Substitutions in a nanobody modelled against an ERCC4 domain-containing protein

The nanobody covered a largely helical surface of an ERCC4 domain-containing protein from a Patescibacteria bacterium. On this surface, the target's hydrophobic L79, F86, L90, I131 and L135 were accompanied by the basic R83, K87 and R134, with loops around G80 and M119 alongside. All structures and effects on binding described here were computed by structure prediction, and none was measured.

Target sequence: MKIKLNDPKIGTQPKFEHSFPDGFVLVIDTRENDALFKRPLKGLVTVRNTLATGDYSVRGFENRIAVERKNLSDLLSSLGGNRDRFKKELEKLKEYERKWIFVEATHQEALSYQEYSLMHPNAVRQSIVSIEIRLGIPFYFQPDRRQMERHLIDLFVKYYKVKREG

Starting nanobody: QVQLVESGGGLVRTGGSLRLSCAASGSDFGIYETKWYRQAPGLQREWIATIDFFGRTKYASSVEGRFTGSRENEETVYLYLNNLEPEDTAVYYCEVTEWWTSEKYWGQGTQVTVSS

Computed backbone of the complex, before any changes:
Amino acid sequence: MKIKLNDPKIGTQPKFEHSFPDGFVLVIDTRENDALFKRPLKGLVTVRNTLATGDYSVRGFENRIAVERKNLSDLLSSLGGNRDRFKKELEKLKEYERKWIFVEATHQEALSYQEYSLMHPNAVRQSIVSIEIRLGIPFYFQPDRRQMERHLIDLFVKYYKVKREG
Amino acid sequence: QVQLVESGGGLVRTGGSLRLSCAASGSDFGIYETKWYRQAPGLQREWIATIDFFGRTKYASSVEGRFTGSRENEETVYLYLNNLEPEDTAVYYCEVTEWWTSEKYWGQGTQVTVSS
């Protein structure tokens, strides 16, 4: 099954049909501001519902798969001044079967953010590595929303298919 | 789990300078925050500087303008002591907070003695 979320044509829905499995529904947390998928893709069913953690999940698997989306400022805040809130989020997210933190920036941008860059970028670099290795929560850095949407759908559709096979 | 070593203390004349080092190893998630304290004989331990996760600094008014903190890397921070005066004589301690557990670790301290 092929999924193409974005045609390079700016501001239009893709003209070709995406092939989604029967019953696949993307869940978008009700608290997600400026959400991905502002326009529904042809064939993609979405619903807004409250998630225990994360911003995106799959209907029927809301306690098993999640994506948390952060912009660059939110990531850096979470590592510093909002650490306690972020730790509570990580405690919930680490228990998910499949989980990611999606960041709307490149990896390099996170390491060189000038508001916080009076020191070594290694603190941010090592925190990202530690969260992935010790909590099992990988990061995905992508500044392009269309590419981020494509990757999210690829992961969730594949997960849904695998779970329906078992 | 965190092992912490302060160093760099010593005997220095009034107006002199020293560089203190706080080296922390064995952290699972890194060091969230490093604070410097000092304790003169017969006095309570006094906070003098904080270096946060990003290397931003805050100072007590008693040392601001004379002391400068900086992060060398994820394990080590420095405290530069300039224009030292006899009243700066104390044992200097660093306290680190582990990022995940919030557990605090103290070093053994390093003696700074400022003479006339």
């Amino acid at each position: 099954m092929k999924i193409k979320l974005n045609d390079p044509k700016i501001g239009t829905q893709p003209k070709f049909e995406h092939s989604f499995p029967d019953g696949f529904v993307l869940v978008i947390d009700t608290r997600e501001n400026d959400a991905l998928f502002k326009r529904p893709l042809k064939g993609l069913v979405t619903v807004r519902n409250t998630l225990a953690t994360g911003d995106y999940s799959v209907r029927g698997f809301e306690n098993r798969i999640a994506v948390e989306r952060k912009n660059l400022s939110d990531l850096l805040s979470s590592l510093g001044g909002n650490r306690d809130r972020f730790k509570k989020e990580l405690e919930k997210l680490k228990e998910y079967e499949r989980k990611w933190i999606f960041v709307e920036a490149t990896h390099q941008e996170a390491l060189s953010y000038q508001e916080y860059s009076l020191m070594h970028p290694n603190a941010v670099r090592q925190s990202i590595v530690s969260i992935e290795i010790r909590l099992g929560i990988p990061f995905y850095f992508q500044p392009d929303r269309r590419q981020m949407e494509r990757h999210l759908i690829d992961l969730f559709v594949k997960y849904y298919k695998v779970k329906r096979e078992g | 789990q965190v092992q912490l070593v302060e160093s760099g203390g010593g005997l220095v004349r009034t107006g002199g300078s020293l560089r203190l080092s706080c080296a922390a190893s064995g952290s699972d998630f890194g060091i969230y925050e490093t604070k410097w304290y000092r304790q003169a004989p017969g006095l309570q331990r006094e906070w003098i500087a904080t270096i946060d996760f990003f290397g931003r600094t805050k100072y007590a008014s008693s040392v601001e303008g004379r002391f400068t903190g900086s992060r060398e890397n994820e394990e080590t921070v420095y405290l530069y002591l300039n224009n030292l005066e006899p009243e700066d004589t104390a044992v200097y301690y660093c306290e680190v907070t582990e990022w995940w557990t919030s557990e605090k670790y103290w070093g053994q301290g390093t003696q700074v003695t400022v003479s006339s």

Residues are numbered sequentially along each chain, without an antibody numbering scheme. Every substitution was in the nanobody, and each variant was compared with the parent, meaning the best design up to that point.

(1) The first variant combined S27A+F53R+F54W. In CDR1, S27 had no stable target contact, while in CDR2, F53 lay against the target's L79 and A123, and F54 against its L76, G80 and Y116. The variant outperformed the starting design in silico and became the parent. The A27 backbone hydrogen-bonded to the target's Q126. R53 hydrogen-bonded to the target's L79 backbone and S127 and rested on M119, and W54 lay against S77 and M119. Elsewhere, the nanobody's E74 reached the target's A123, and its Y32 lost contact with G80. The new hydrogen bonds may have helped, but this variant alone could not divide the credit among the substitutions.

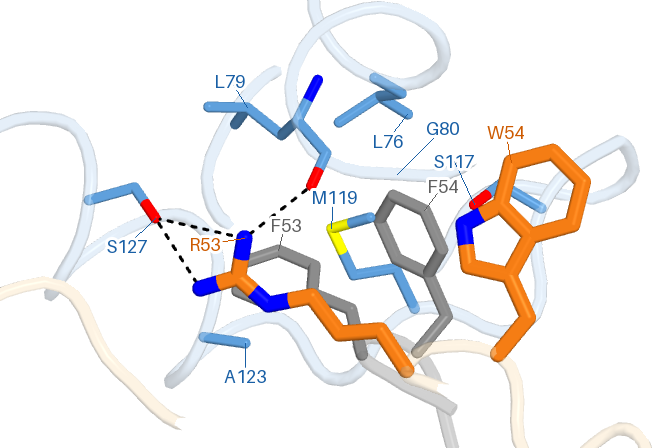
F53R and F54W are shown near the target's L79, G80, M119 and S127, with old side chains in gray, new ones in orange and target residues in blue. Each close-up shows one of several predicted models, with close polar atoms joined by dashes; the text follows the consensus of the predictions, so the two can differ.

(2) R56G removed a CDR2 arginine that had no stable target contact in the parent. The modelled interface improved, and the substitution was carried forward. G56 made no contact either, although the framework residue E74 gained a hydrogen bond to the target's N122. The benefit was presumably indirect, perhaps arising from a more flexible loop or less positive charge.

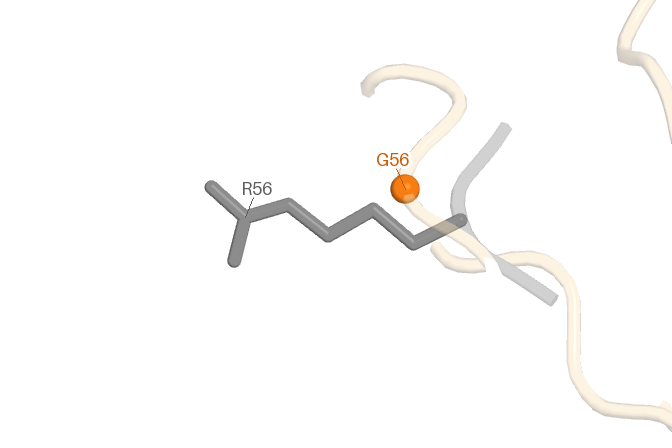
R56G is shown, with no target residue near enough to be drawn.

(3) S102M replaced a CDR3 serine that hydrogen-bonded to the target's R83 and K87. This variant was inferior by the score and was discarded. Methionine leaned on R83 without those bonds. The nanobody's W100 gained a backbone hydrogen bond to R83, but its W99 lost contact with K87 and L90, suggesting that the longer side chain disturbed the seating of the loop.

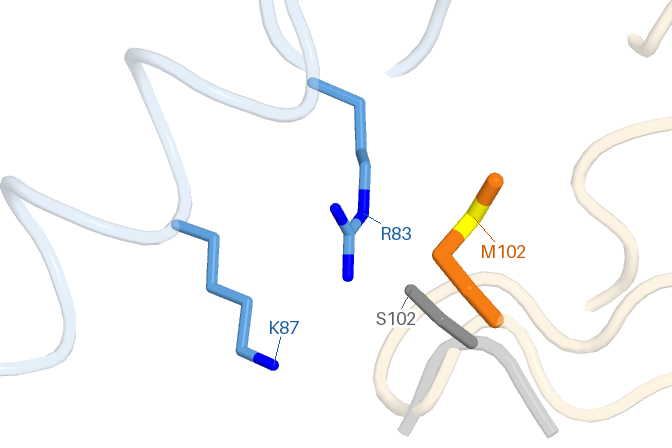
S102M is shown with the target's R83 and K87.

(4) R53F restored the original CDR2 phenylalanine in place of the arginine bonded to the target's L79 backbone and S127. The modelled interface deteriorated sharply, and R53 was kept. F53 lay against L79, G80 and A123, while the neighbouring W54 gained contact with the target's L76 and a backbone hydrogen bond to M119. These gains apparently could not replace the arginine's hydrogen bonds, which a phenyl ring cannot form. The reversion thus supported a contribution from F53R in the first variant.

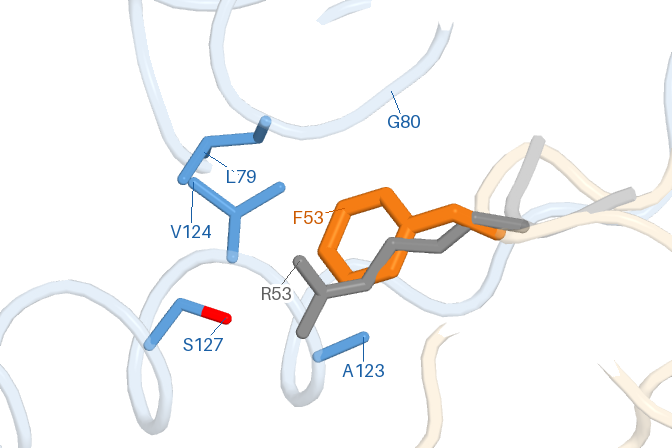
R53F is shown with the target's L79, G80, A123, V124 and S127.

(5) T101A shortened a CDR3 residue that made no lasting contact with the target. The variant underperformed in silico and was not retained. A101 only grazed the target's K87, and the framework residue N73 lost contact with the target's H120. The contacts offered little explanation, although the branched threonine may have helped shape the loop.

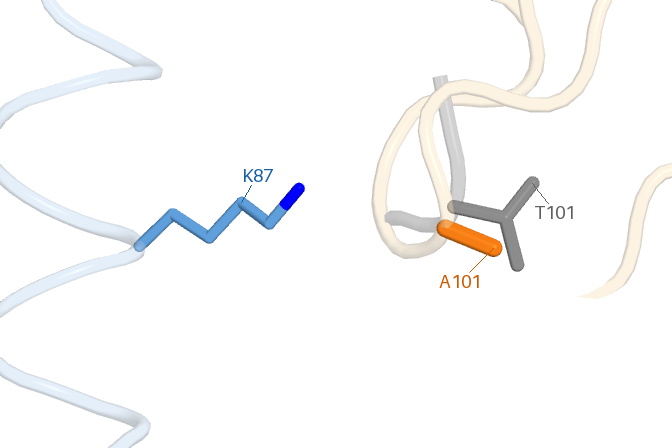
T101A is shown beside the target's K87.

(6) D28F exchanged a CDR1 aspartate that lay against the target's R134, formed a salt bridge with it, and hydrogen-bonded through its backbone to S130. The result was inferior by the score, so D28 stayed. F28 scarcely reached either partner, although the adjacent F29 took up a backbone hydrogen bond to S130. The framework residues N73 and E74 also lost their contacts with the target's H120 and N122. Loss of the charge pair was the likeliest cause, since the ring supplied little packing in return.

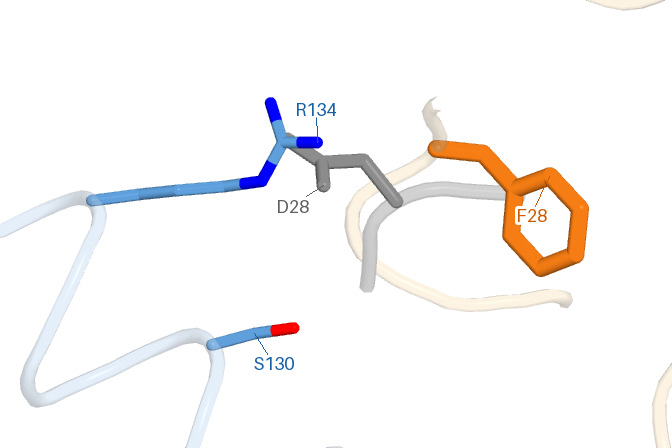
D28F is shown with the target's S130 and R134.

(7) S102K put lysine in place of the CDR3 serine bonded to the target's R83 and K87. It underperformed the parent by a wide margin in silico and was dropped. K102 formed a salt bridge with the target's D84, but also lay against the positively charged R83. The nanobody's W100 again bonded to R83 through its backbone, while its D28, N73 and W99 lost packing against R134, H120 and K87, respectively. Repulsion and added bulk probably outweighed the new salt bridge.

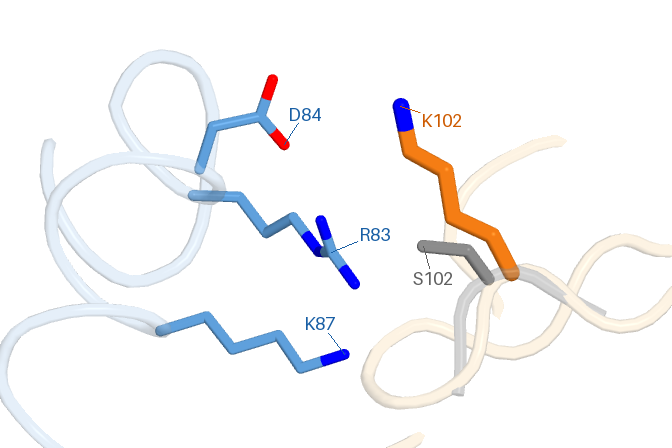
S102K is shown with the target's R83, D84 and K87.

(8) W100F reduced the size of a CDR3 aromatic that rested on the target's K87, L90, E91 and L135 and made a backbone hydrogen bond to K87. The modelled interface deteriorated, and tryptophan was retained. F100 kept the same partners and the backbone bond, so the pattern of contacts did not explain the decline. The larger indole ring may have covered this patch more completely.

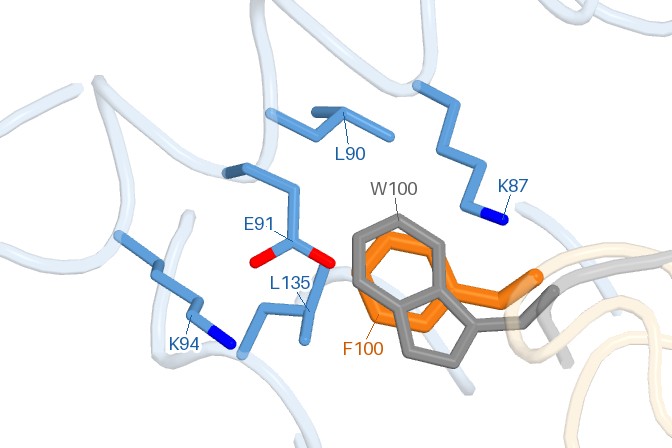
W100F is shown with the target's K87, L90, E91, K94 and L135.

(9) S102R introduced arginine at the CDR3 position where serine bonded to the target's R83 and K87. By the score it was markedly inferior, and the parent stood. Like lysine, R102 paired with the target's D84 while pressing against R83, with the same gains and losses elsewhere. This agreement suggested that a long, positive side chain was poorly suited to the site, even with an acidic partner in reach.

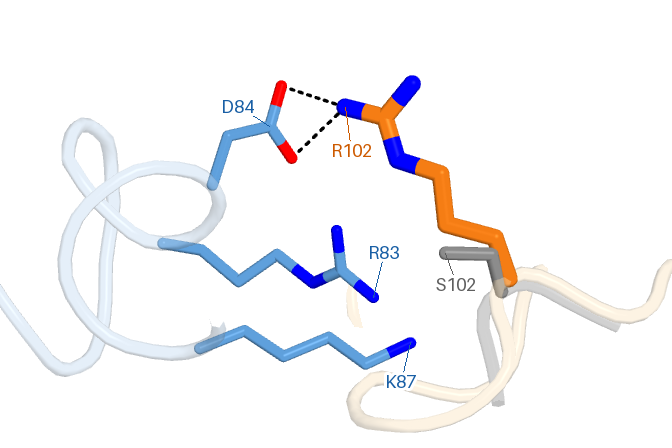
S102R is shown with the target's R83, D84 and K87.

(10) G55R added a large, charged side chain to a CDR2 glycine that only brushed the target's L118. A large deterioration of the modelled interface followed, and G55 was kept. R55 made no more than marginal contact with L118. The neighbouring W54 gained packing on the target's L76 and S77, but D28 lost its packing on R134 and E74 its hydrogen bond to N122. Glycine may have allowed a turn conformation that arginine strained, shifting the nanobody on the target.

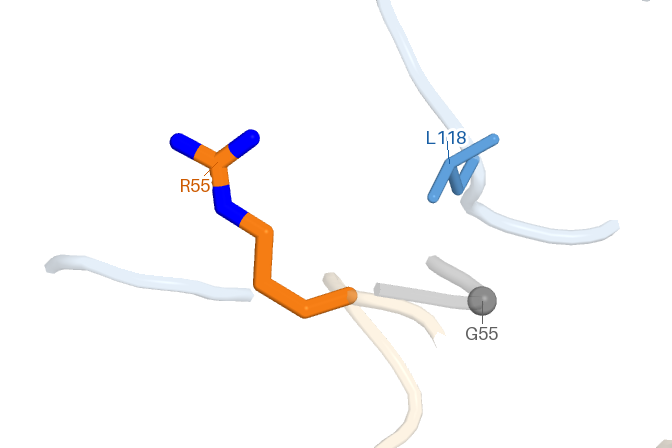
G55R is shown beside the target's L118.

(11) S102A removed the hydroxyl from the CDR3 serine that bonded to the target's R83 and K87. The variant performed about as well as the parent in silico and was not adopted. A102 made only slight contact with R83. As in the other variants at this position, W100 gained a backbone bond to R83 and W99 lost packing on K87. The serine's hydrogen bonds therefore seemed dispensable, and the penalties for methionine, lysine and arginine more likely reflected size, compounded in the last two by charge.

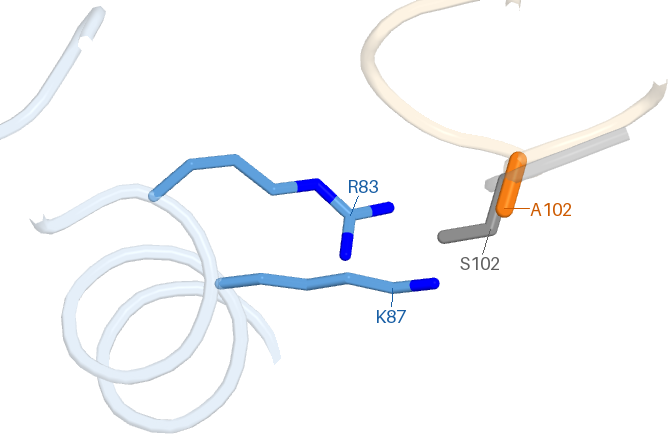
S102A is shown with the target's R83 and K87.

(12) W54F restored phenylalanine at a CDR2 position where the parent's tryptophan lay against the target's G80. The reversion was inferior by the score and was set aside. F54 touched G80, S117 and M119, so its wider range of partners did not account for the result. The broad indole may have fitted better over the backbone exposed at the glycine.

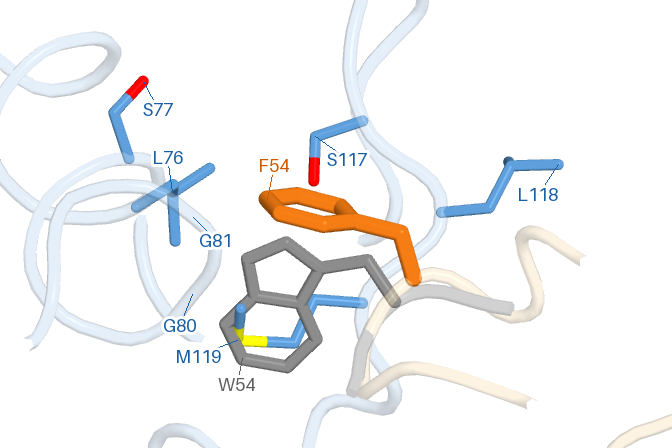
W54F is shown among target residues including G80, S117 and M119.

(13) W99E replaced a CDR3 tryptophan that nestled against the target's L79, R83, F86, K87 and L90, hydrogen-bonding to the L79 backbone and, through its own backbone, to R83. The variant severely underperformed in silico and was discarded. The prediction was too uncertain about its placement for new contacts to be assigned. Despite the basic residues nearby, glutamate presumably could not replace a large ring in this partly hydrophobic site.

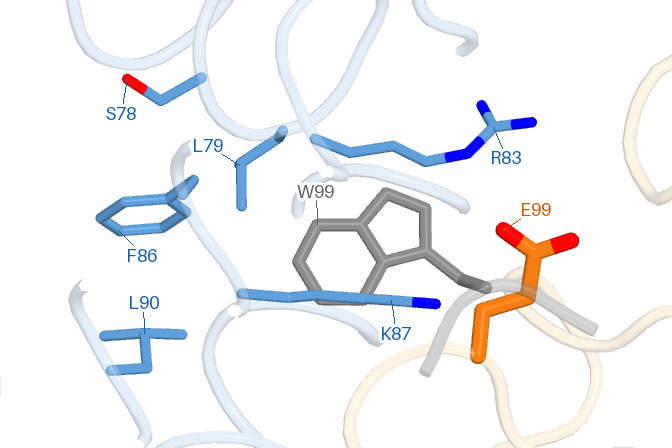
W99E is shown with target residues including L79, R83, F86, K87 and L90.

(14) D52S neutralised a CDR2 aspartate that had no stable contact with the target. The modelled interface improved, and this variant became the parent. S52 also stayed clear of the target, so direct contacts gave no explanation. One possibility was that serine better supported the loop carrying R53 and W54.

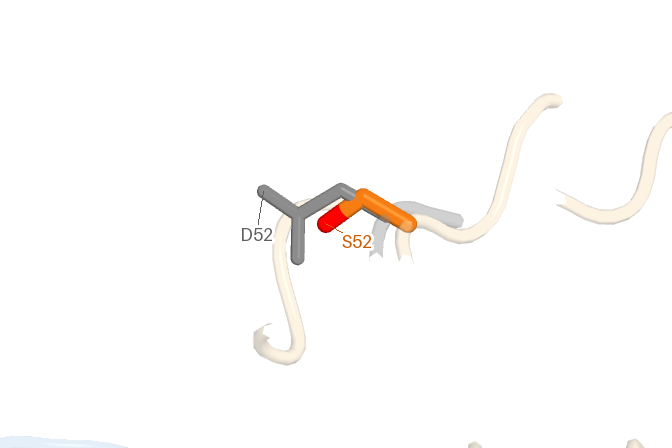
D52S is shown, with no target residue within drawing range.

(15) E33A removed an acidic CDR1 side chain that likewise lacked a stable target contact. This variant underperformed the new parent in silico, and E33 was retained. A33 made no contact either, leaving the cause unresolved. The glutamate may have helped organise the nanobody's own loops.

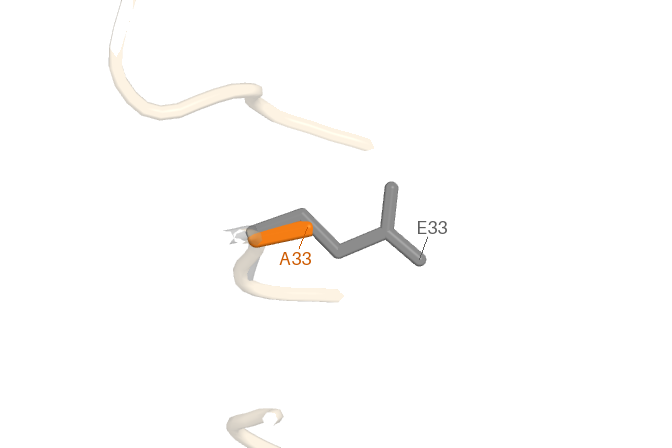
E33A is shown, with no target residue close enough to appear.

The best design overall was variant 14, which carried S27A+D52S+F53R+F54W+R56G. It was far superior to the starting design by the score, and its interface was predicted with confidence.

Final nanobody: QVQLVESGGGLVRTGGSLRLSCAASGADFGIYETKWYRQAPGLQREWIATISRWGGTKYASSVEGRFTGSRENEETVYLYLNNLEPEDTAVYYCEVTEWWTSEKYWGQGTQVTVSS

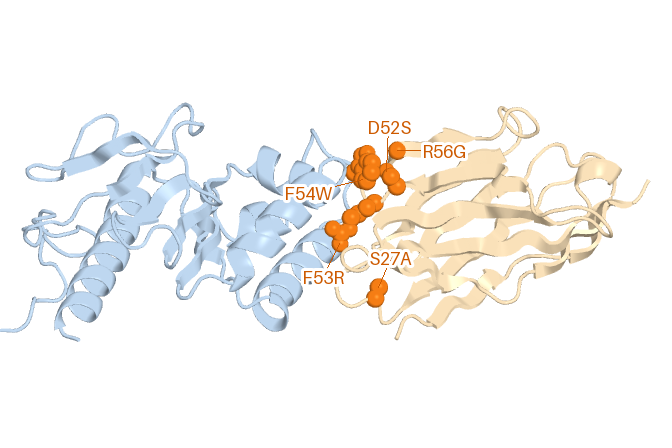
The final complex is shown with the target in pale blue, the nanobody in pale orange and the side chains that differ from the start as orange spheres.

Against this target, the predictions favored tryptophans at nanobody positions 99 and 100, covering the hydrophobic surface of L79, F86, L90 and L135 and the flanking R83 and K87. In CDR1 they favored aspartate at 28, paired with the target's R134. The adjacent F29 lay against I131 and L135, although it was never varied. In CDR2 they favored arginine at 53, donating hydrogen bonds to the target's L79 backbone and S127, and tryptophan at 54, lying over G80 and G81. Position 102 called for a small, neutral side chain, either serine or alanine. Among residues with little or no target contact, E33, S52, G55, G56 and T101 were preferred to the alternatives tried. The changes to avoid most, according to the predictions, were glutamate at 99, phenylalanine at 53, arginine at 55, and lysine or arginine at 102 beside the target's R83.